# Nanobody design against a Vibrio antibiotic biosynthesis monooxygenase family protein

The target was an antibiotic biosynthesis monooxygenase family protein from Vibrio.

Target sequence: MFIAIYEFEVKAGRVEVFRHAWFEVTKYLHQYAGSLGSRLHDTQQPEVLLAYAQWPDEESWCTPKEIEDPNYHYYWRVMKDCLVASRTLHKLTTNTDYLQQQPFEN

Starting nanobody, numbered sequentially rather than by an antibody scheme: QVQLQESGGGLVQPGGSLRLSCAASGFLSSFSALGWFRQAPGKEREFVAASRNFDDTTNYADSVKGRFTISTDNAKNTVYLQMNSLNSGDTAVYYCAATRRKLDDLRRPENYDYWGQGTQVTVSS

Backbone model:
Amino acid sequence: MFIAIYEFEVKAGRVEVFRHAWFEVTKYLHQYAGSLGSRLHDTQQPEVLLAYAQWPDEESWCTPKEIEDPNYHYYWRVMKDCLVASRTLHKLTTNTDYLQQQPFEN
Amino acid sequence: QVQLQESGGGLVQPGGSLRLSCAASGFLSSFSALGWFRQAPGKEREFVAASRNFDDTTNYADSVKGRFTISTDNAKNTVYLQMNSLNSGDTAVYYCAATRRKLDDLRRPENYDYWGQGTQVTVSS
Repeated sequence: MFIAIYEFEVKAGRVEVFRHAWFEVTKYLHQYAGSLGSRLHDTQQPEVLLAYAQWPDEESWCTPKEIEDPNYHYYWRVMKDCLVASRTLHKLTTNTDYLQQQPFEN
Repeated sequence: QVQLQESGGGLVQPGGSLRLSCAASGFLSSFSALGWFRQAPGKEREFVAASRNFDDTTNYADSVKGRFTISTDNAKNTVYLQMNSLNSGDTAVYYCAATRRKLDDLRRPENYDYWGQGTQVTVSS
């Protein structure tokens, strides 16, 4: 499983607009482009957000399936326009996964 | 079917400026990398400038650093190359290029899938 970690520096006063646009973009990526979903995280700095994005493998992340829907591209532009900067901090391959709903047993 | 169309080429004097445009027939947000290449007569196509659309990375050939600026207008689906302080070494056909693949190496023409037909820039005294 491939993980991308992104950092977003958002323009002052635009964080709420950014969250909404990011949600719409992520929804399209999950439905049509092969994403396995994402999480958006607050940080200690109100205008700095961190995202965890999950994909089946690096190739699917490198060459995602095409999205032609104009609404995706509209929200992508809105998201981009809210940013001071964005960075891909890490590209990761999941080695071991212990995220589970049940407690570990002996 | 994505098409790229360059415009804005022409004849300029040394030290002059020119802005090239590349209009995409689809959304720029569909591409992961956008670039400019050039080819002078009898020479191979060479890298000029590129940007990644999913982060803030830009890259320039050493011969154009500080003189050329790549930029995008996502609302107009257009890529620009602002060329300042032009000299005779800048005379070439300039090509716009794009790919949907996230690239680490922006400088290789082989990594780009979509190409415009080119626009001529001529710098003469």

Every structure and binding outcome here came from a computed prediction of the interface, not from a measurement.

## Binder position 101 and the CDR1 and CDR2 contacts

Trial 1 made four mutations in the binder: phenylalanine 27 to isoleucine, serine 29 to glutamate, arginine 101 to histidine and lysine 102 to serine. Phe27 had rested on target Pro70 and His73, and Ser29 had contacted target His73 and Trp76. Arg101 had grazed target Cys62 and Thr63, while Lys102 had packed against and hydrogen-bonded to target Trp61 and Cys62. Predicted affinity decreased sharply. No reliable pose emerged, and no single mutation could be blamed.

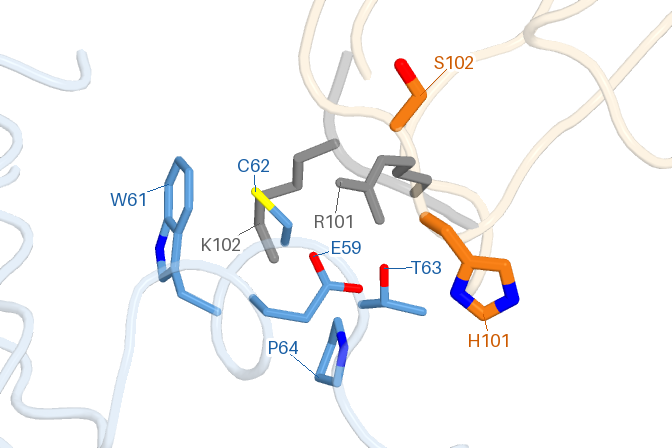
Lysine 102 to serine and arginine 101 to histidine, overlaid on the earlier pose, with old side chains gray, new ones orange and target residues, including Trp61 and Cys62, blue. Each close-up shows one of several predicted models, with close polar atoms joined by dashes; the description keeps to bonds found in a majority of the models.

Trial 2 changed asparagine 53 to isoleucine, aspartate 55 to asparagine, aspartate 56 to glutamine and arginine 101 to phenylalanine. Asn53 had contacted target Trp76 and Lys80, and Asp56 had formed a salt bridge with that lysine and a hydrogen bond to the target's Ser86 backbone. The other two had made only glancing contact. By the model, this variant was far less likely to bind than the start. Its placement was uncertain, but losing the Asp56 charge was one plausible cost.

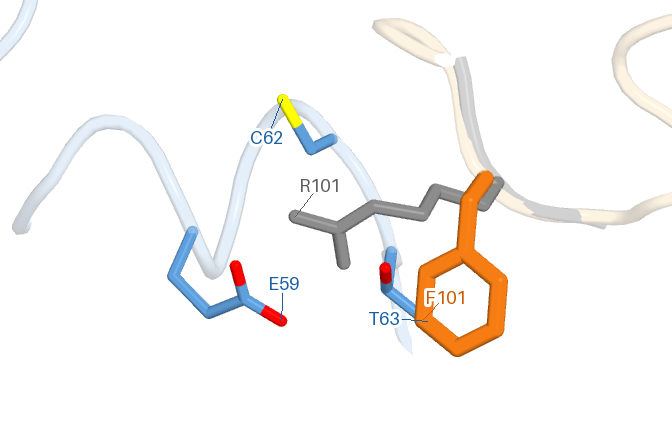
Arginine 101 to phenylalanine, overlaid on the earlier pose beside target Glu59, Cys62 and Thr63.

Trial 3 paired phenylalanine 27 to aspartate with arginine 101 to valine, altering the contacts with target Pro70 and His73 and the light touch on target Cys62 and Thr63. The pair was predicted to be very harmful. There was no dependable structure to inspect, though a small, charged carboxylate would be a poor substitute for a ring lying on proline and histidine.

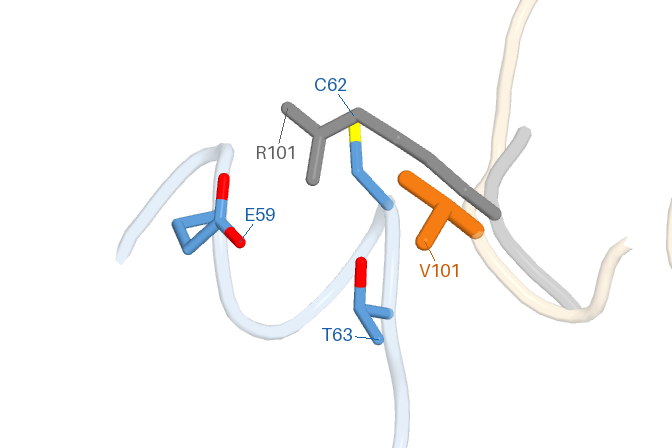
Arginine 101 to valine, superimposed on the earlier pose near target Glu59, Cys62 and Thr63.

Trial 4 altered the same contacts through phenylalanine 27 to threonine and arginine 101 to lysine. Predicted affinity decreased steeply, and the starting design remained the current lead. The model could not settle on a pose. Keeping a positive charge at 101 was not enough, which suggested that the phenyl ring, arginine's particular shape, or both mattered.

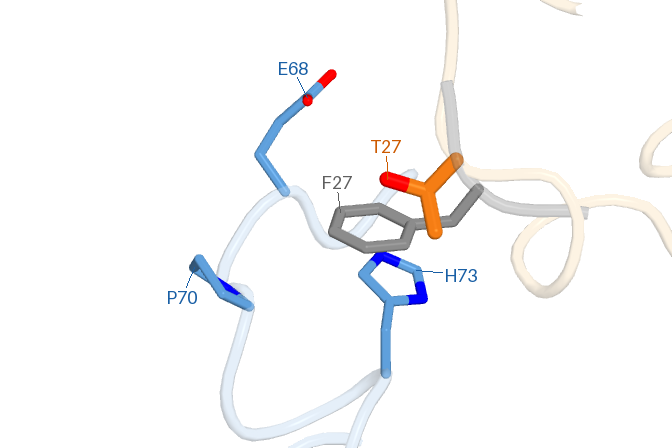
Phenylalanine 27 to threonine, with target Glu68, Pro70 and His73.

## CDR3 and the target loop around Glu66

Trial 5 changed aspartate 55 to threonine and arginine 100 to lysine. Asp55 had brushed target Ser86 and Thr88, and Arg100 had lain against target Glu66 in a salt bridge. The mutations were predicted to be helpful, and this design became the current lead. Lys100 kept both the packing and the bridge, while Thr55 only skimmed target Ser86. Such similar contacts did not explain the gain.

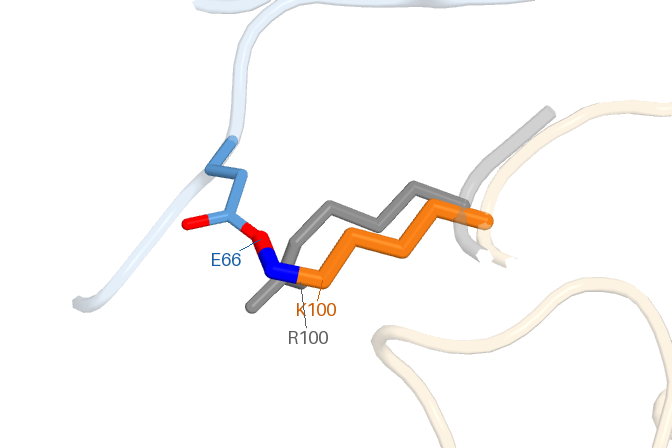
Arginine 100 to lysine, with target Glu66.

Trial 6 combined serine 32 to lysine, leucine 34 to valine, lysine 102 to arginine and aspartate 113 to asparagine. Of these, only Lys102 had held steady contacts, with target Trp61 and Cys62. Predicted affinity increased, and all four mutations were carried forward. Arg102 preserved the packing and the hydrogen bonds to the target backbone, and Lys32 now leaned on target Pro64, while Val34 and Asn113 stayed out of contact. The binder's unchanged Arg101 gained a salt bridge with target Glu59 and a hydrogen bond to target Thr63. This wider hold probably helped, though no one mutation could be credited.

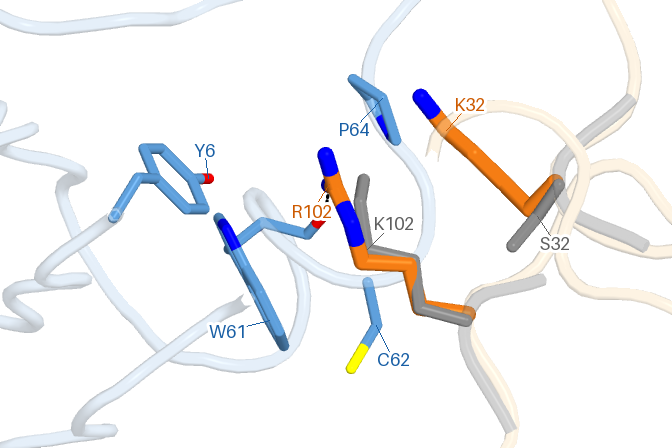
Lysine 102 to arginine and serine 32 to lysine, with target Tyr6, Trp61, Cys62 and Pro64.

Trial 7 changed lysine 100 to proline and aspartate 104 to asparagine. The old residues had formed salt bridges with target Glu66 and Lys91, respectively. The model rated the variant much less likely to bind than the current lead and gave no trustworthy pose. Neither replacement carried a charge to sustain its bridge, and proline may also have distorted CDR3.

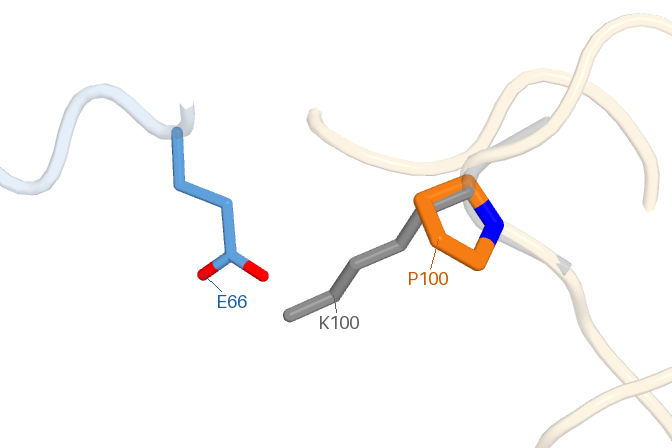
Lysine 100 to proline, overlaid on the earlier pose beside target Glu66.

Trial 8 introduced asparagine 53 to leucine, lysine 100 to phenylalanine, aspartate 104 to threonine and tyrosine 114 to isoleucine. Besides the same two salt bridges, this involved Asn53's contacts with target Trp76 and Lys80 and Tyr114's faint touch on target Glu66. The set was predicted to be severely harmful. The complex could not be placed with confidence, but removal of both charges was again a likely contributor.

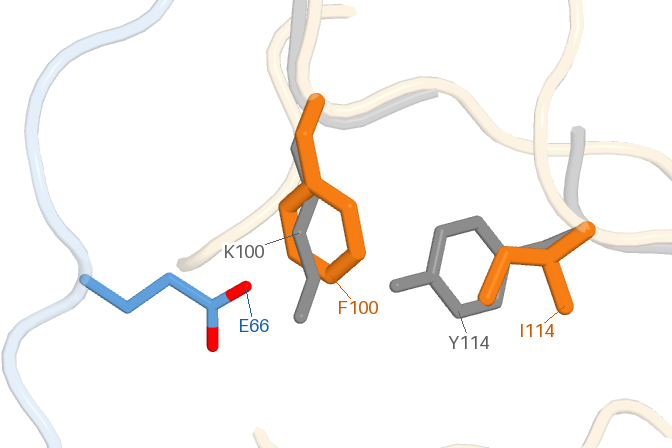
Lysine 100 to phenylalanine and tyrosine 114 to isoleucine, superimposed on the earlier pose near target Glu66.

## The target helix around His73 and Trp76

Trial 9 changed phenylalanine 27 to tryptophan and phenylalanine 54 to isoleucine. Phe27 had covered target Pro70 and His73, while Phe54 had nestled among target Trp76, Met79, Lys80 and Leu83. Predicted affinity decreased. Trp27 kept both partners, but Ile54 reached only target Trp76. The smaller, branched side chain apparently could not span this largely nonpolar patch, although a cost from Trp27 could not be excluded.

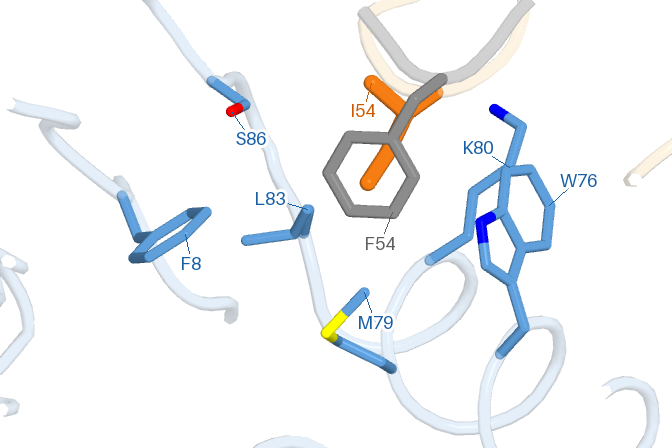
Phenylalanine 54 to isoleucine, with target Phe8, Trp76, Met79, Lys80 and Leu83.

Trial 10 paired serine 29 to phenylalanine with phenylalanine 54 to isoleucine. Ser29 had hydrogen-bonded to target His73 and touched target Trp76, part of the patch under Phe54. This design was far less likely to bind, by the model, and had no reliable pose. It fared worse than trial 9, which shared Ile54, suggesting that a bulky ring with no hydroxyl suited position 29 poorly.

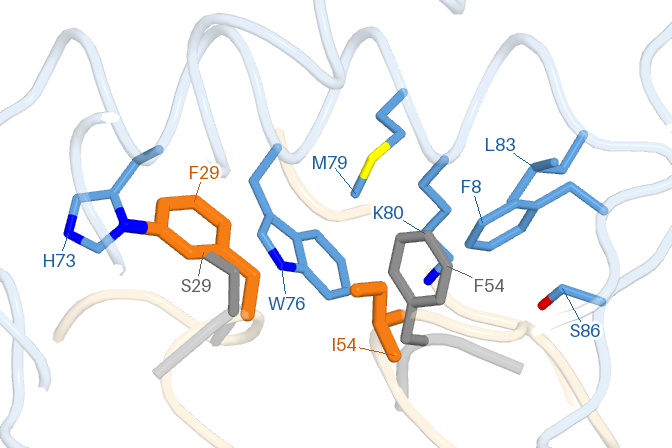
Phenylalanine 54 to isoleucine and serine 29 to phenylalanine, with target His73, Trp76, Met79, Lys80 and Leu83.

Trial 11 changed phenylalanine 27 to tryptophan, serine 30 to tyrosine, arginine 101 to glutamine and aspartate 104 to serine. Phe27 had sat on target Pro70 and His73, with Ser30 just reaching the latter. Arg101 had engaged target Glu59 and Thr63, and Asp104 target Lys91. Predicted affinity decreased greatly. Without a dependable structure, the loss of two salt bridges and added bulk in CDR1 were both possible causes.

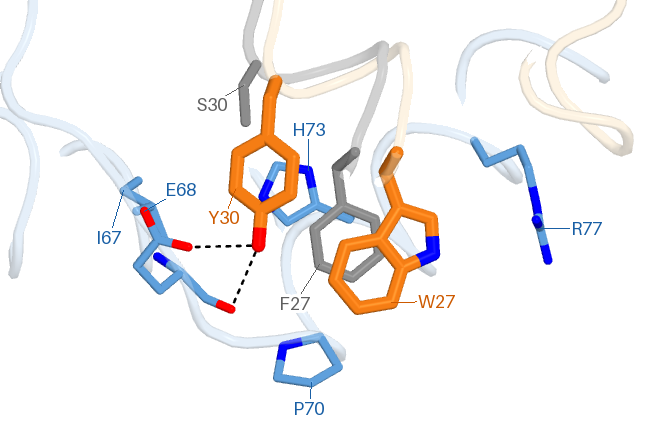
Phenylalanine 27 to tryptophan and serine 30 to tyrosine, with target Glu68, Pro70, His73 and Arg77.

## CDR2 near target Lys80, and the CDR3 charges

Trial 12 combined arginine 52 to glutamate, asparagine 53 to valine, leucine 103 to tyrosine and arginine 108 to proline. Only Asn53 had made steady contact, lying on target Trp76 and hydrogen-bonding through its backbone to target Lys80. The combination was predicted to be helpful and became the current lead. Val53 stayed on the tryptophan, and the other three new residues made no steady contact. The backbone bond to target Lys80 passed to binder Phe54, which also reached target Phe8. Better seating of that ring may have explained the gain, but the responsible mutation was not isolated.

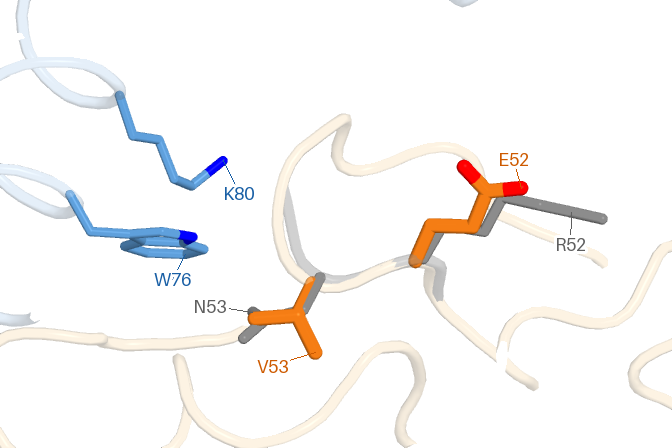
Asparagine 53 to valine and arginine 52 to glutamate, with target Trp76 and Lys80.

Trial 13 changed serine 30 to glycine, valine 53 to methionine, lysine 100 to isoleucine and aspartate 104 to glycine. Ser30 had grazed target His73, Val53 had rested on target Trp76, and the charged pair had bridged to target Glu66 and Lys91. The model found binding less likely. Gly30 and Met53 kept their predecessors' contacts, but Ile100 merely skimmed target Cys62, Thr63 and Glu66, and Gly104 had no steady partner. The missing salt bridges were the likeliest cause.

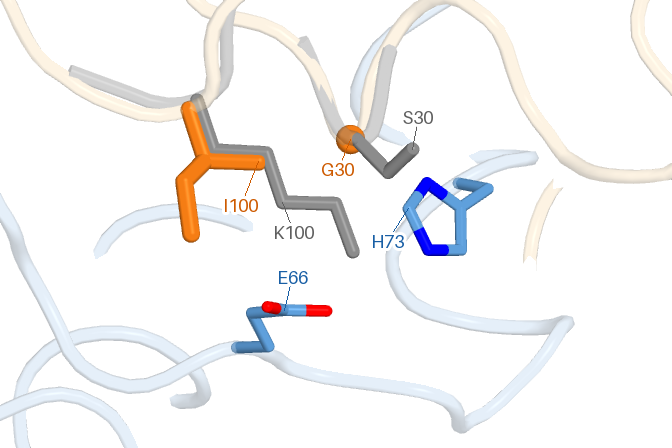
Lysine 100 to isoleucine and serine 30 to glycine, with target Glu66 and His73.

Trial 14 introduced valine 53 to isoleucine, threonine 57 to alanine, asparagine 111 to tyrosine and asparagine 113 to aspartate. Only Val53 had touched the target consistently, at Trp76. The mutations were predicted to be harmless but brought no clear gain, so the current lead stood. Ile53 lay against the same tryptophan and the others remained off the interface, which probably explained the tolerance.

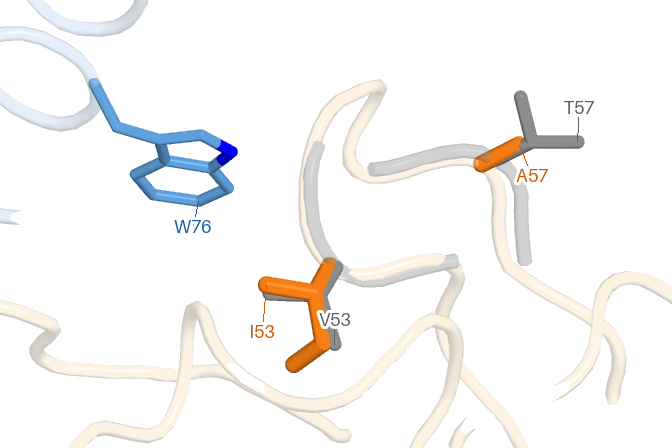
Valine 53 to isoleucine and threonine 57 to alanine, with target Trp76.

Trial 15 changed serine 29 to threonine and aspartate 56 to asparagine. Ser29 had contacted target His73 and Trp76, and Asp56 had paired with the charge of target Lys80. Predicted affinity decreased. Thr29 retained serine's contacts, whereas Asn56 replaced the salt bridge with a hydrogen bond. Binder Val53 gained a backbone bond to target Lys80, and framework Asn74 lost its contact with target Trp76. Neutralizing position 56 seemed the main cost, though threonine's extra methyl group could have contributed.

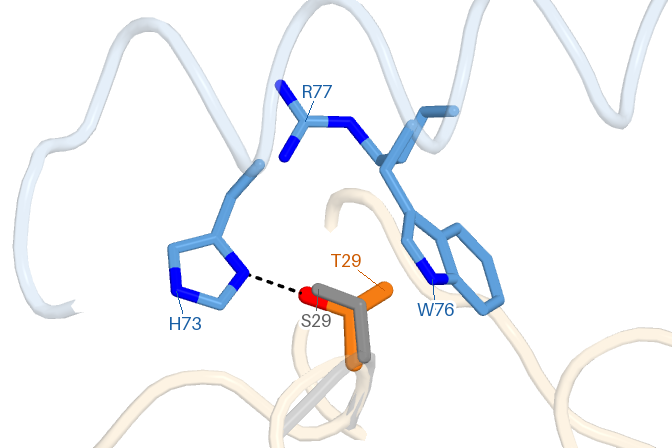
Serine 29 to threonine, with target His73, Trp76 and Arg77.

Trial 16 paired arginine 101 to asparagine with arginine 102 to isoleucine. Arg101 had engaged target Glu59, Cys62 and Thr63, while Arg102 had lain along target Trp61 and Cys62 and bonded to their backbone. The pair was predicted to be highly harmful, and no credible pose resulted. Asparagine could not form the salt bridge and isoleucine's side chain could not donate a hydrogen bond, so this stretch probably favored long, positive residues.

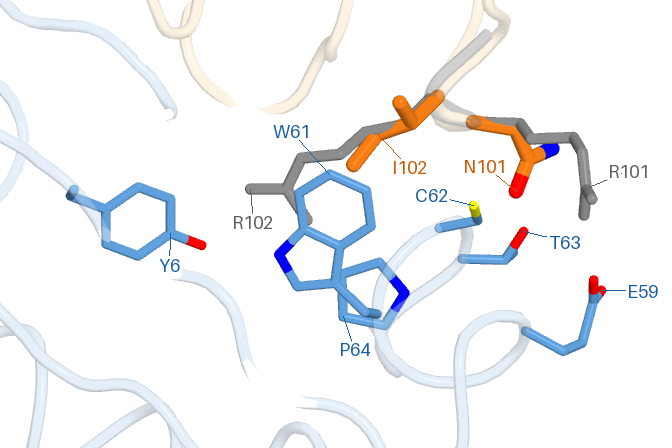
Arginine 102 to isoleucine and arginine 101 to asparagine, overlaid on the earlier pose beside target Glu59, Trp61, Cys62 and Thr63.

## The target strand at Ser86 and the neighboring helix

Trial 17 changed lysine 32 to glycine, glutamate 52 to tryptophan, valine 53 to threonine and threonine 55 to aspartate. Lys32 had leaned on target Pro64 and Val53 on target Trp76. Thr55 had brushed target Ser86, and Glu52 had lacked a steady partner. By the model, the variant was much less likely to bind.

Polar contacts nevertheless grew. Asp55 hydrogen-bonded to target Thr88 and lay against target Arg87, Asp56 engaged target Ala85 and Ser86, and Thr53 added a backbone bond to target Lys80. However, Gly32 lost target Pro64, Phe27 lost target Pro70, and Phe54 no longer packed against target Trp76 or Lys80. New bonds along the strand apparently could not repay the lost packing.

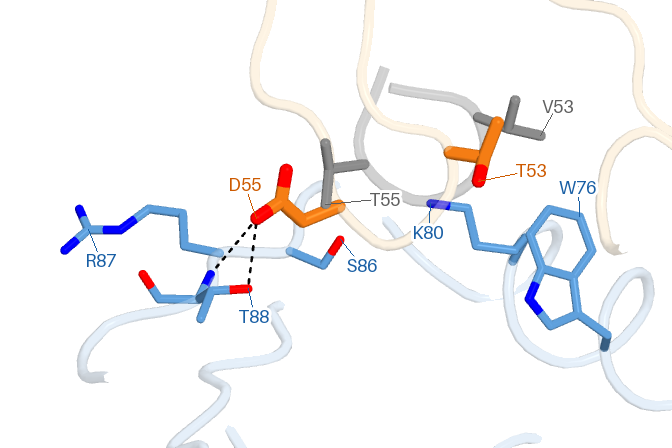
Threonine 55 to aspartate and valine 53 to threonine, with target Trp76, Lys80, Ser86, Arg87 and Thr88.

Trial 18 combined phenylalanine 27 to tyrosine, serine 29 to glutamate, phenylalanine 54 to tyrosine and arginine 102 to lysine. The first three had lined the target helix from Pro70 to Lys80, and Arg102 had held target Trp61 and Cys62. Predicted affinity decreased.

Glu29 gained a salt bridge with target Arg77, but Tyr27 lost target Pro70 and Tyr54 lost target Lys80, which now bonded to binder Val53 and Asn74. Asn74 gave up its packing on the helix, and in CDR3 the hydrogen bonds to target Trp61 and Thr63 disappeared. The added hydroxyls may have unseated the rings, although the four effects could not be separated.

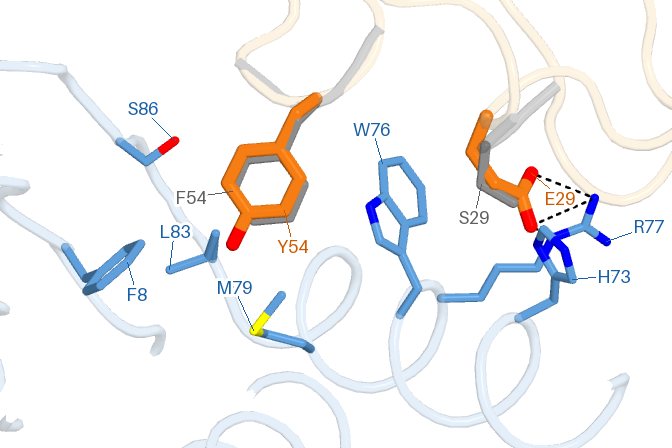
Phenylalanine 54 to tyrosine and serine 29 to glutamate, with target Phe8, His73, Trp76, Arg77, Met79 and Leu83.

## The whole interface

The best design came from trial 12 and also carried the mutations of trials 5 and 6. By the model, it was far more likely to bind than the start, and its interface was predicted with confidence.

Final sequence: QVQLQESGGGLVQPGGSLRLSCAASGFLSSFKAVGWFRQAPGKEREFVAASEVFTDTTNYADSVKGRFTISTDNAKNTVYLQMNSLNSGDTAVYYCAATKRRYDDLRPPENYNYWGQGTQVTVSS

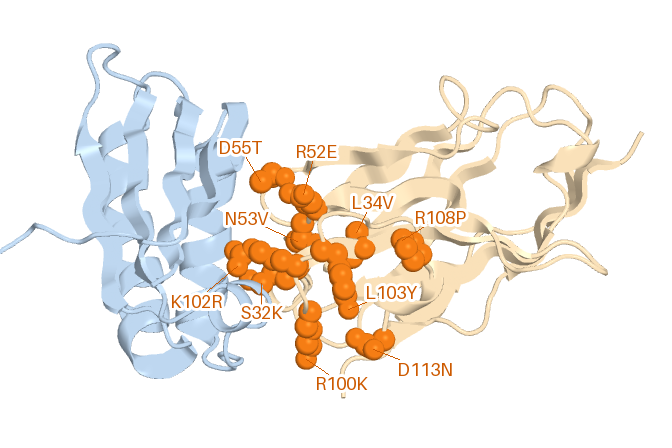
The whole final complex, with the target pale blue, the binder pale orange and side chains that differ from the start as orange spheres.

Along the target helix, the predictions favored close nonpolar packing: binder Phe27 on target Pro70 and His73, and binder Phe54 among target Phe8, Trp76, Met79, Lys80 and Leu83. Valine or isoleucine at binder position 53 suited target Trp76. The small Ser29 supplied a hydrogen bond to target His73, and framework Asn74 rested on target Trp76 and Arg77.

Elsewhere they favored complementary charges, pairing binder Asp56, Lys100, Arg101 and Asp104 with target Lys80, Glu66, Glu59 and Lys91, respectively. Long, basic side chains also served at Arg102, along target Trp61 and Cys62, and at Lys32, against target Pro64.

The predictions weighed against neutralizing those charges, replacing either phenylalanine, enlarging position 29, or trading helix packing for hydrogen bonds to the strand. Because every trial changed at least two residues, these preferences were inferred from combinations rather than established one position at a time.